# Sequence edits in a minibinder against the acetolactate synthase small subunit

The target was the acetolactate synthase small subunit from Bacillales.

Target sequence: MTKRVVTALVQNQNGIFTRLMGMFHKHQYRIESLAVAVAYPELKDVSKMSVILEVEDDHKFLQLVKQVNKQVDVLFVTEVTDELFIERELALMKKFLV

Starting binder sequence: HNLVTEDKIYEVRIDEKNTLSIKFYDPEVVEIAKRLYPLVKGARIEGAELVKQLESDEDFDADFQFVDAVVNGYSELVKAQ

In silico complex, binder last:
Amino acid sequence: MTKRVVTALVQNQNGIFTRLMGMFHKHQYRIESLAVAVAYPELKDVSKMSVILEVEDDHKFLQLVKQVNKQVDVLFVTEVTDELFIERELALMKKFLV
Amino acid sequence: HNLVTEDKIYEVRIDEKNTLSIKFYDPEVVEIAKRLYPLVKGARIEGAELVKQLESDEDFDADFQFVDAVVNGYSELVKAQ
Repeated sequence: MTKRVVTALVQNQNGIFTRLMGMFHKHQYRIESLAVAVAYPELKDVSKMSVILEVEDDHKFLQLVKQVNKQVDVLFVTEVTDELFIERELALMKKFLV
Repeated sequence: HNLVTEDKIYEVRIDEKNTLSIKFYDPEVVEIAKRLYPLVKGARIEGAELVKQLESDEDFDADFQFVDAVVNGYSELVKAQ
């Protein structure tokens, strides 16, 4: 079991939190923490989510990330934990969200 | 290390003893949570935190639905302004 970090940009609609947490629970990932923050002050329906999970192996984790990415209300998902990379990716996504 | 920057809305933690803790950082969100709290069996509010012992998968689903309800309620309050 190793700790992995998933960072996502989500639209707060259609029970997105319940759907994602249910998905993590269904695959028996142990969720250590989840934090939600304002992504852009002018886009109140969009949130930044960061989750710490304990996972068995890399292949199971990659399948989970792909499933998260398929959710219609998930705009962006990454395992990258480099703060500068994440902030750059969020800045690019902001331009597309207007 | 959890990458959570400034402007947190809430944080959910589950410790090694399966104690769920939900911390709310916005006073308006705290008030929404207090209104919805009776929907979460076995939970208590300690200041700005909702704390609960997880005992079953059914409790787990209800707690996530509670968090969604709080977030949706907060979004509606912001839109109304």

All structures and outcomes below were computed predictions, not measurements.

## 1. Binder positions 9 and 60

Under I to L at position 9 and F to R at position 60, predicted affinity moved downward. In the starting binder, strand residue I9 paired its backbone with target V36 and packed against V36, A37 and V38, while F60 in the second helix rested on target H25. The variant could not be placed reliably, so contacts could not explain the decline. The starting design remained the incumbent.

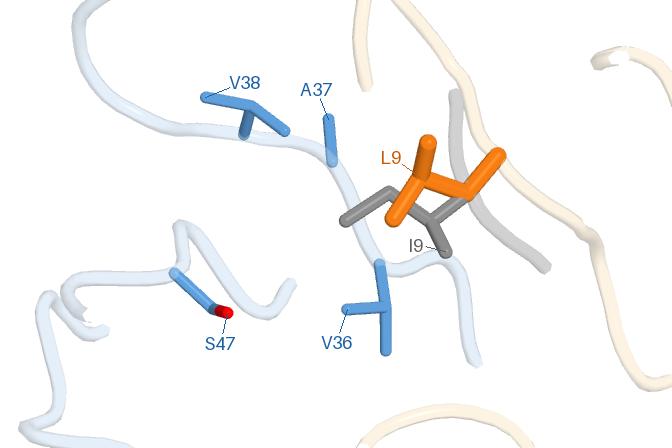
I to L at position 9 beside target V36, A37, V38 and S47, with the old side chain gray, the new one orange and target residues blue. Here and below, any dashes link polar atoms that lie close in one sampled model; a bond that most other predictions lack is treated as absent in the text.

## 2. Binder positions 8 and 9

With K to T at position 8 and I to L at position 9 in place, the target was predicted to be engaged better than by the incumbent. Loop position 8 stayed peripheral. L9 kept the backbone bond to target V36 but stopped packing on it. Nearby, binder L3 settled against target A35, S50 and V51, while binder V4 and D7 lost some packing. This loop rearrangement may account for the gain. Both edits were carried forward.

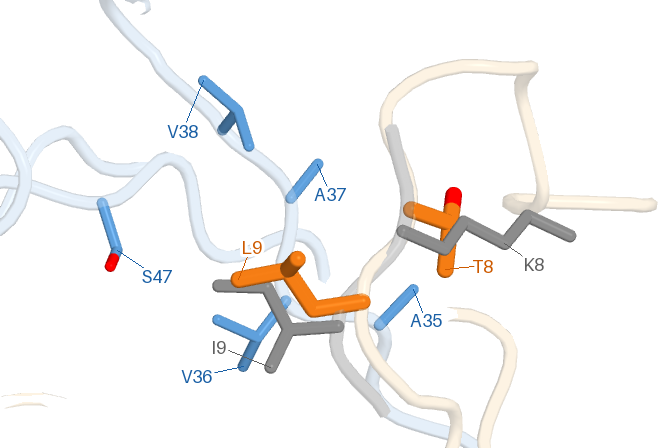
K to T at position 8 and I to L at position 9, with target A35 to V38 and S47.

## 3. Binder positions 12 and 68

For the variant with V to K at position 12 and D to Y at position 68, modelled engagement faded sharply. Binder V12 had paired with and packed against target L34, and helix residue D68 had fitted against target G15, F17 and T18. No dependable complex emerged. A charge beside leucine or a bulky ring against the target helix could each have been responsible. Neither edit was kept.

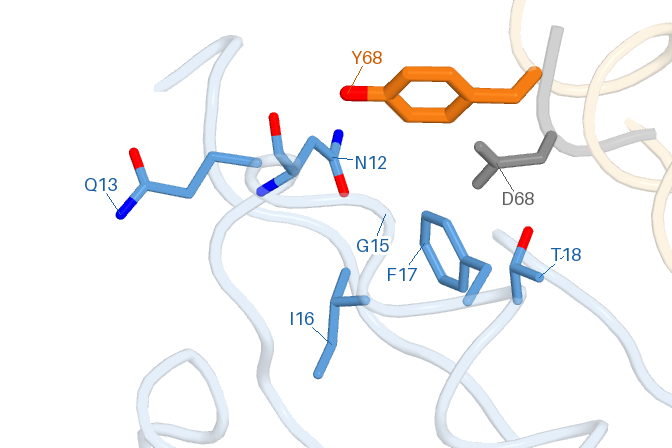
D to Y at position 68, with target N12, Q13 and G15 to T18.

## 4. Binder positions 60 and 68

Under F to R at position 60 and D to N at position 68, predicted affinity hardly moved. R60 gave up packing on target M21 and H25 and approached the like charge of target R30. N68 lost packing on target G15 and F17 but hydrogen-bonded to T18. These mostly unfavorable changes did not explain the even result. The incumbent was retained.

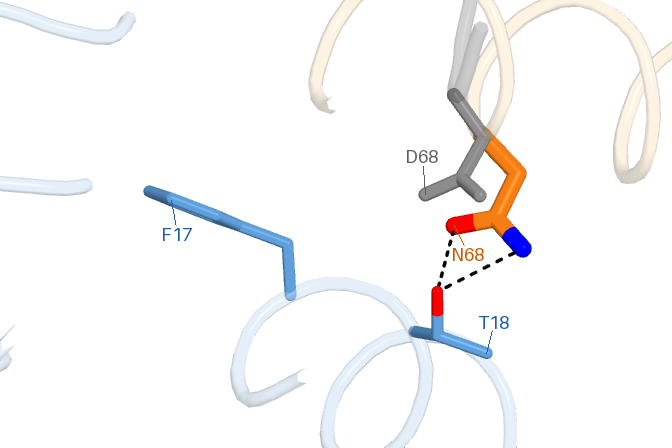
D to N at position 68 near target F17 and T18, with the old binder laid onto the new pose.

## 5. Binder positions 10 and 65

With Y to L at position 10 and Q to D at position 65 in place, the modelled binder engaged the target far better than the incumbent did. L10 preserved the tyrosine's backbone pairing and packing with target V36. On the helix, Q65 had only grazed target T18, whereas D65 hydrogen-bonded to it. Binder F64 also reached target L34, V71 reached target V36, and S75 bonded to the backbone of target K44.

The smaller leucine may have let the helix settle closer, and the aspartate may have anchored it, but the step did not separate these effects. Both edits entered the incumbent.

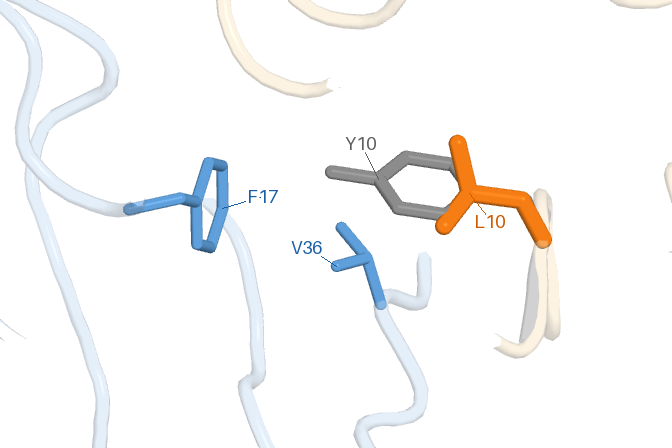
Y to L at position 10, with target F17 and V36.

## 6. Binder positions 64 and 72

The variant with F to N at position 64 and N to L at position 72 was predicted to engage much more weakly. The F64 ring had covered target T18, M21 and L34, but asparagine only brushed the first two. Binder D57 and F60 also lost their hold on target H25. Position 72 contributed little contact before or after, suggesting that the lost nonpolar packing mattered more. The pair was dropped.

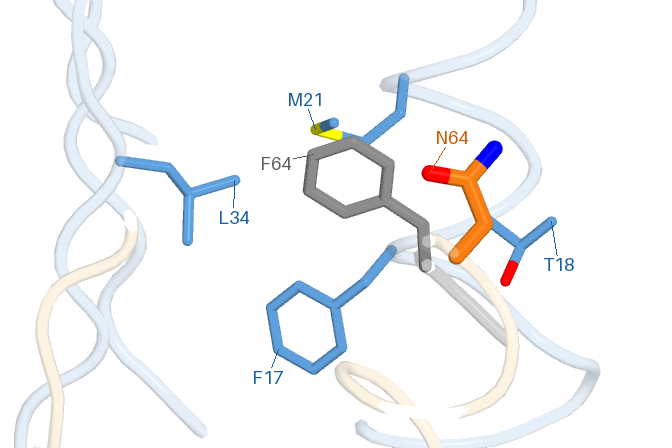
F to N at position 64, with target F17, T18, M21 and L34.

## 7. Binder positions 3 and 7

Under L to R at position 3 and D to E at position 7, computed affinity stayed about level. Loop residue L3 had lain across target S33, A35, S50, V51 and I52, whereas R3 merely skimmed target E87. E7 retained the backbone bond to target V38, which needs no particular side chain. The contacts did not show why losing the leucine cost so little. The incumbent stood.

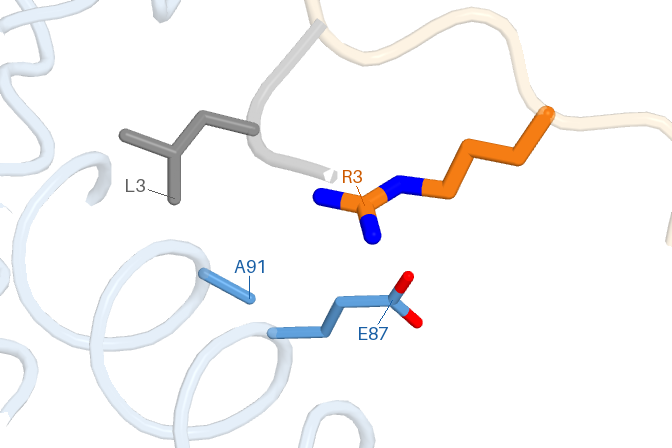
L to R at position 3 near target E87 and A91, with the old binder laid onto the new pose.

## 8. Binder positions 10 and 74

With L to V at position 10 and Y to D at position 74 in place, predicted engagement was worse than the incumbent's. V10 still paired with and packed on target V36, while D74 lost the tyrosine's faint contact with target V38. Binder V67 left target F17, and S75 lost its bonds to target N12 and K44. Either edit might have unsettled the helix, and neither was kept.

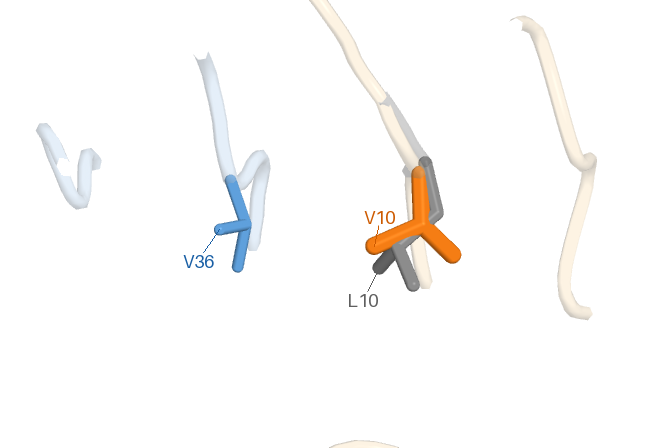
L to V at position 10, with target V36.

## 9. Binder positions 65 and 72

For the variant with D to N at position 65 and N to D at position 72, expected engagement remained steady. N65 reproduced the aspartate's hydrogen bonding to target T18, suggesting that this contact needed a polar group more than a charge. D72 stayed marginal beside target N12, although binder S75 lost its bond to that residue. The incumbent was unchanged.

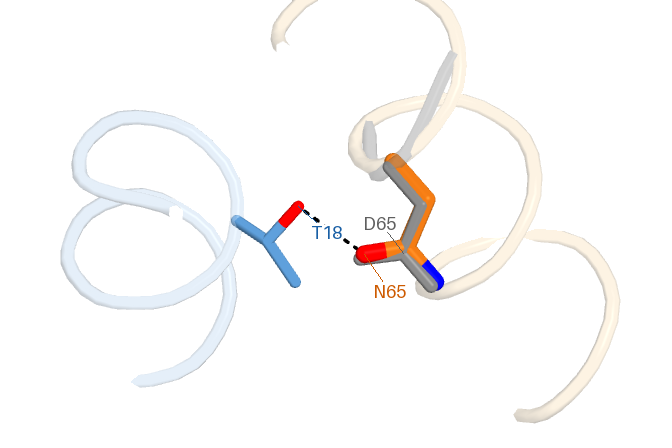
D to N at position 65, with target T18.

## 10. Binder positions 7 and 57

Under D to N at position 7 and D to P at position 57, predicted affinity did not appreciably move. N7 maintained the loop's backbone bond to target V38. Proline removed the hydrogen bond from helix position 57 to target H25, which therefore appeared dispensable. Neither edit was adopted.

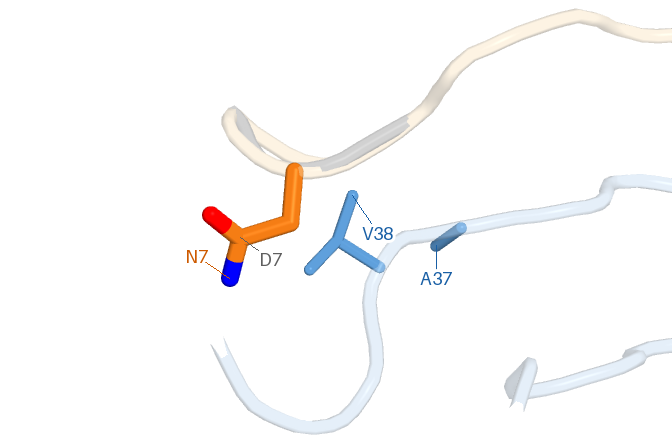
D to N at position 7, with target A37 and V38.

## 11. Binder positions 9 and 10

With L to I at position 9 and L to K at position 10 in place, the target was predicted to be engaged far worse than by the incumbent. Both leucines had paired with target V36, and the variant had no reliable placement. Isoleucine had been accommodated at position 9 in the starting design, so a charged lysine against the nonpolar V36 was the likelier cause. The edits were discarded.

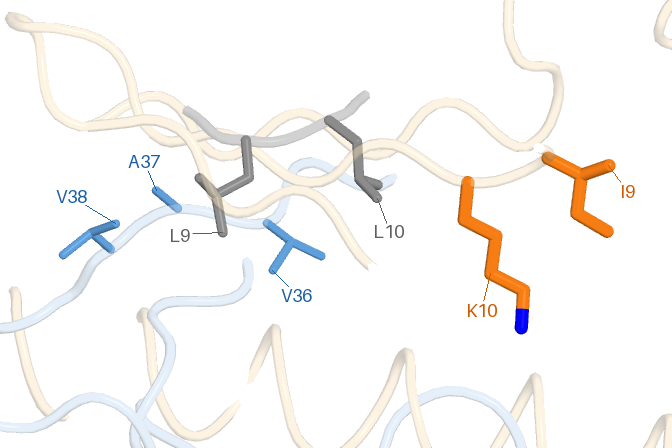
L to I at position 9 and L to K at position 10 near target V36 to V38, with the variant laid onto the earlier pose.

## 12. Binder positions 3 and 75

The variant with L to R at position 3 and S to Q at position 75 held steady in modelled engagement. R3 exchanged packing on the target sheet for a salt bridge with target E83, while binder N2 moved onto the vacated surface. Q75 kept the serine's bonds to target N12 and K44 and added packing and a bond to target S47. Gains and losses may have cancelled, and the incumbent remained.

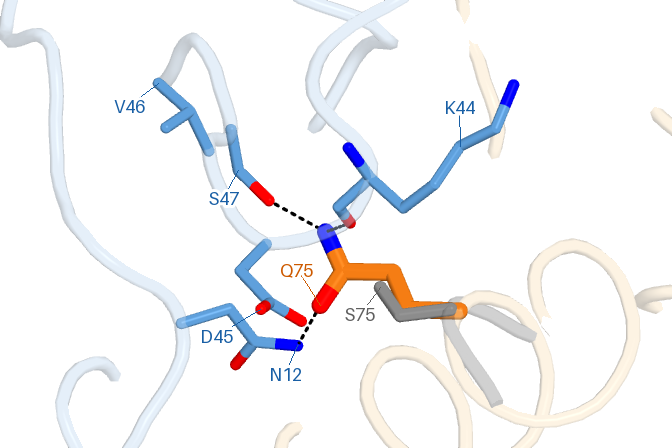
S to Q at position 75, with target N12 and K44 to S47.

## 13. Binder positions 8 and 67

Under T to I at position 8 and V to W at position 67, predicted affinity fell steeply. I8 formed a backbone bond to target V38 that T8 had lacked. V67 had rested on target F17, but W67 lay against target M21, I31 and L34. The binder shifted, and its L3 lost packing on the sheet. The large indole plausibly forced this displacement, though it was not tested alone. Both edits were set aside.

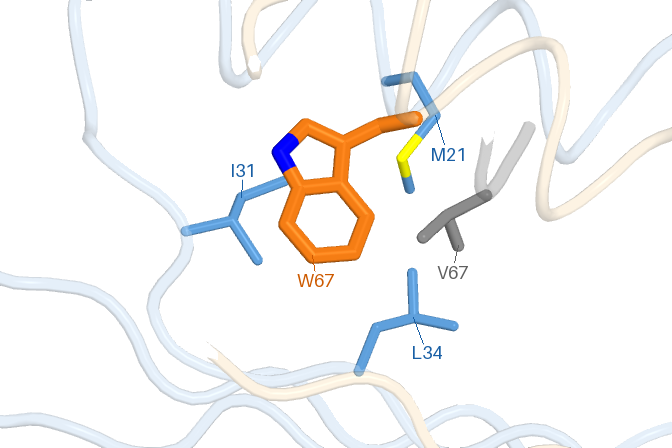
V to W at position 67 near target M21, I31 and L34, with the old binder laid onto the new pose.

## 14. Binder positions 57 and 64

With D to Q at position 57 and F to M at position 64 in place, computed engagement about matched the incumbent's. Q57 packed against target H25 instead of hydrogen-bonding to it. M64 lost target L34 but still covered T18 and M21, suggesting that a long nonpolar side chain could replace the ring. Binder R13 also gained a salt bridge with target E32. The incumbent was kept.

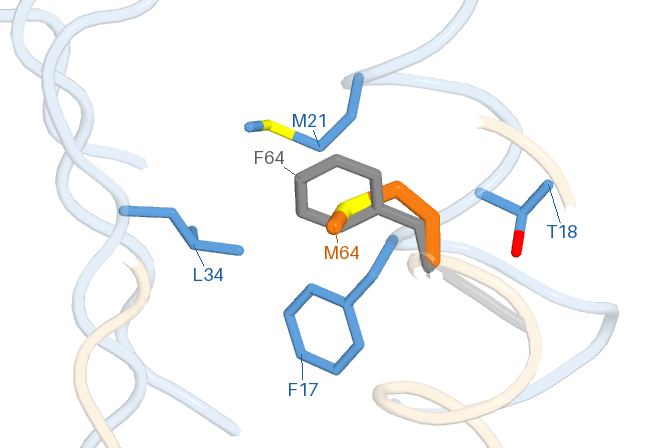
F to M at position 64, with target F17, T18, M21 and L34.

## 15. Binder positions 11 and 12

For the variant with E to Y at position 11 and V to G at position 12, predicted engagement faded greatly. Y11 packed on target S33, L34 and A35, which the glutamate had scarcely reached. G12 kept the backbone bond to target L34 but had no side chain to pack there. That loss, together with glycine's flexibility in a strand, probably outweighed the added contacts. The pair was rejected.

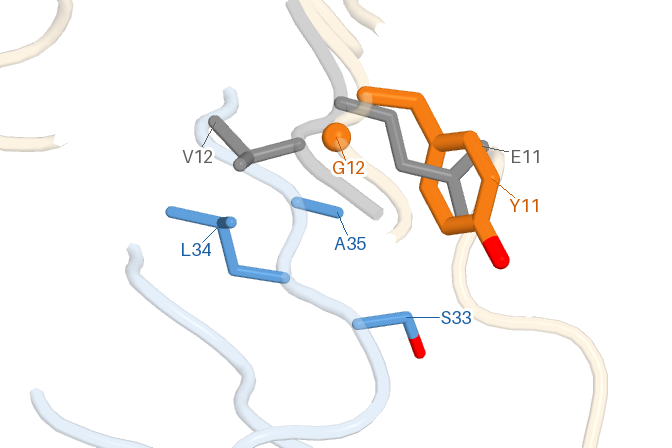
E to Y at position 11 and V to G at position 12, with target S33, L34 and A35.

## 16. Binder positions 3 and 12

Under L to F at position 3 and V to E at position 12, expected affinity moved far downward. L3 had packed across the target sheet and V12 against target L34, but the variant's contacts could not be established. Since position 3 had tolerated even arginine, the glutamate facing a nonpolar residue was the stronger suspect. The incumbent stayed.

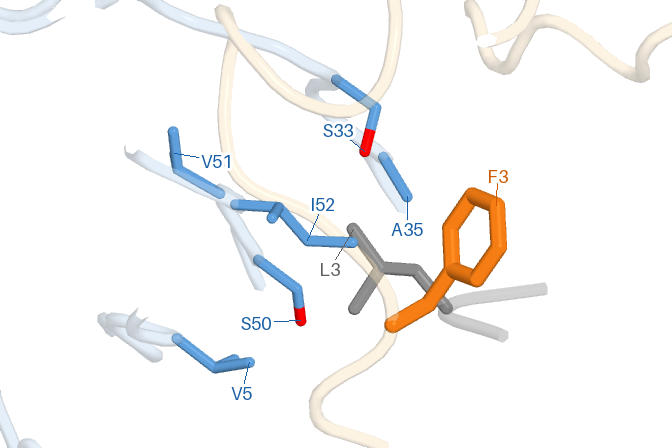
L to F at position 3 near target V5, S33, A35 and S50 to I52, with the variant laid onto the earlier pose.

## 17. Binder positions 61 and 78

With D to G at position 61 and V to L at position 78 in place, the target was predicted to be engaged about as well as by the incumbent. Position 61 only grazed target T18 in either form, and L78 leaned on target K44 as the valine had. Neither helix edit changed much locally, and neither was carried forward.

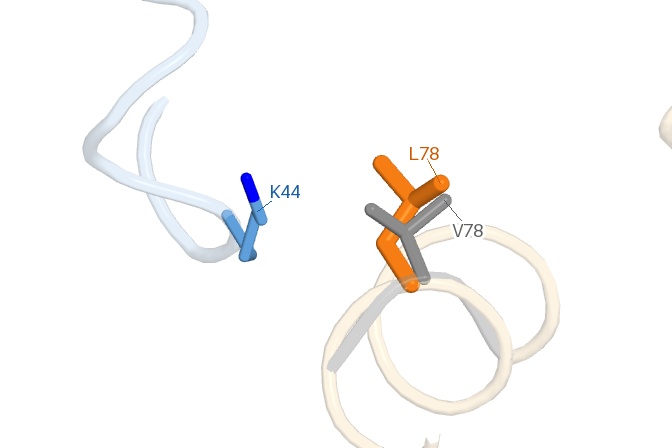
V to L at position 78, with target K44.

## 18. Binder positions 9 and 16

For the variant with L to Y at position 9 and E to D at position 16, modelled engagement remained steady. Y9 kept the strand pairing, extended its packing from target V38 to V36 and A37, and hydrogen-bonded to target S47. Binder V71 lost its packing on target V36, possibly offsetting this. Loop position 16 stayed at the fringe of target R30. The incumbent was retained.

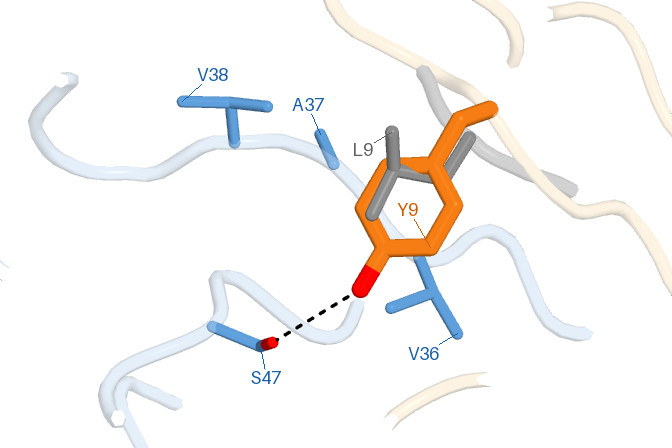
L to Y at position 9, with target V36, A37, V38 and S47.

## 19. Binder positions 1 and 64

Under H to S at position 1 and F to N at position 64, predicted affinity dropped sharply. S1 lost the histidine's packing on target V5 and I52. N64 gave up the ring's packing and only skimmed target M21 and H25, while binder D57 and F60 again lost contacts. The resemblance to step 6 implicated the shared asparagine. Neither edit was kept.

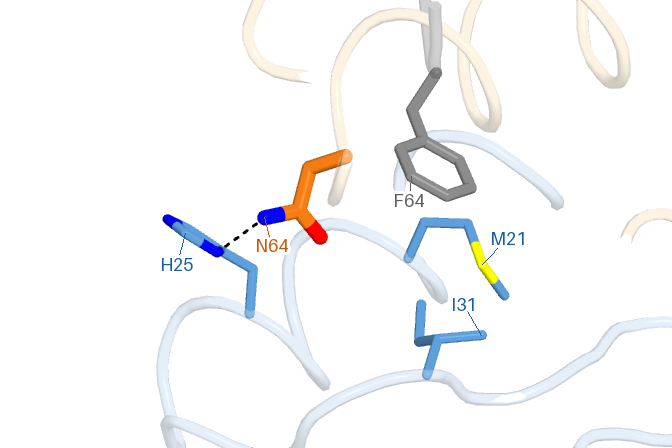
F to N at position 64 near target M21, H25 and I31, with the old binder laid onto the new pose.

## Best design and target preferences

The best design was the incumbent from step 5, predicted to bind far better than the start. It carried K to T at position 8, I to L at position 9, Y to L at position 10 and Q to D at position 65.

Final binder sequence: HNLVTEDTLLEVRIDEKNTLSIKFYDPEVVEIAKRLYPLVKGARIEGAELVKQLESDEDFDADFDFVDAVVNGYSELVKAQ

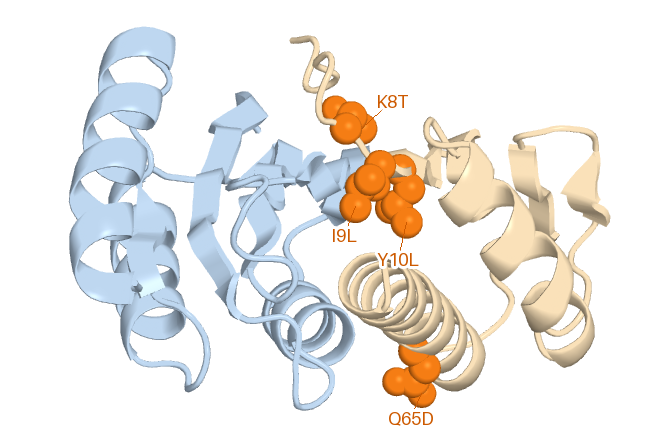
The final complex, with the target pale blue, the binder pale orange and side chains that differ from the start as orange spheres.

The predictions favored a binder whose positions 7 to 14 paired by backbone bonds with the target strand from E32 to V38. Nonpolar side chains suited this stretch, particularly leucine at position 10 against target V36 and valine at position 12 against target L34. Position 9 accommodated leucine or tyrosine.

On the binder helix, they favored phenylalanine or methionine at position 64 over target T18 and M21, a compact valine at position 67 against target F17, and aspartate or asparagine at positions 65 and 68 to hydrogen-bond with target T18. Binder positions 3, 7, 57, 75 and 78 were more permissive.

Because edits came in pairs, these preferences remained inferences. The predictions argued against lysine at binder position 10, a charge or glycine at 12, a short polar side chain at 64 and a bulky ring at 67.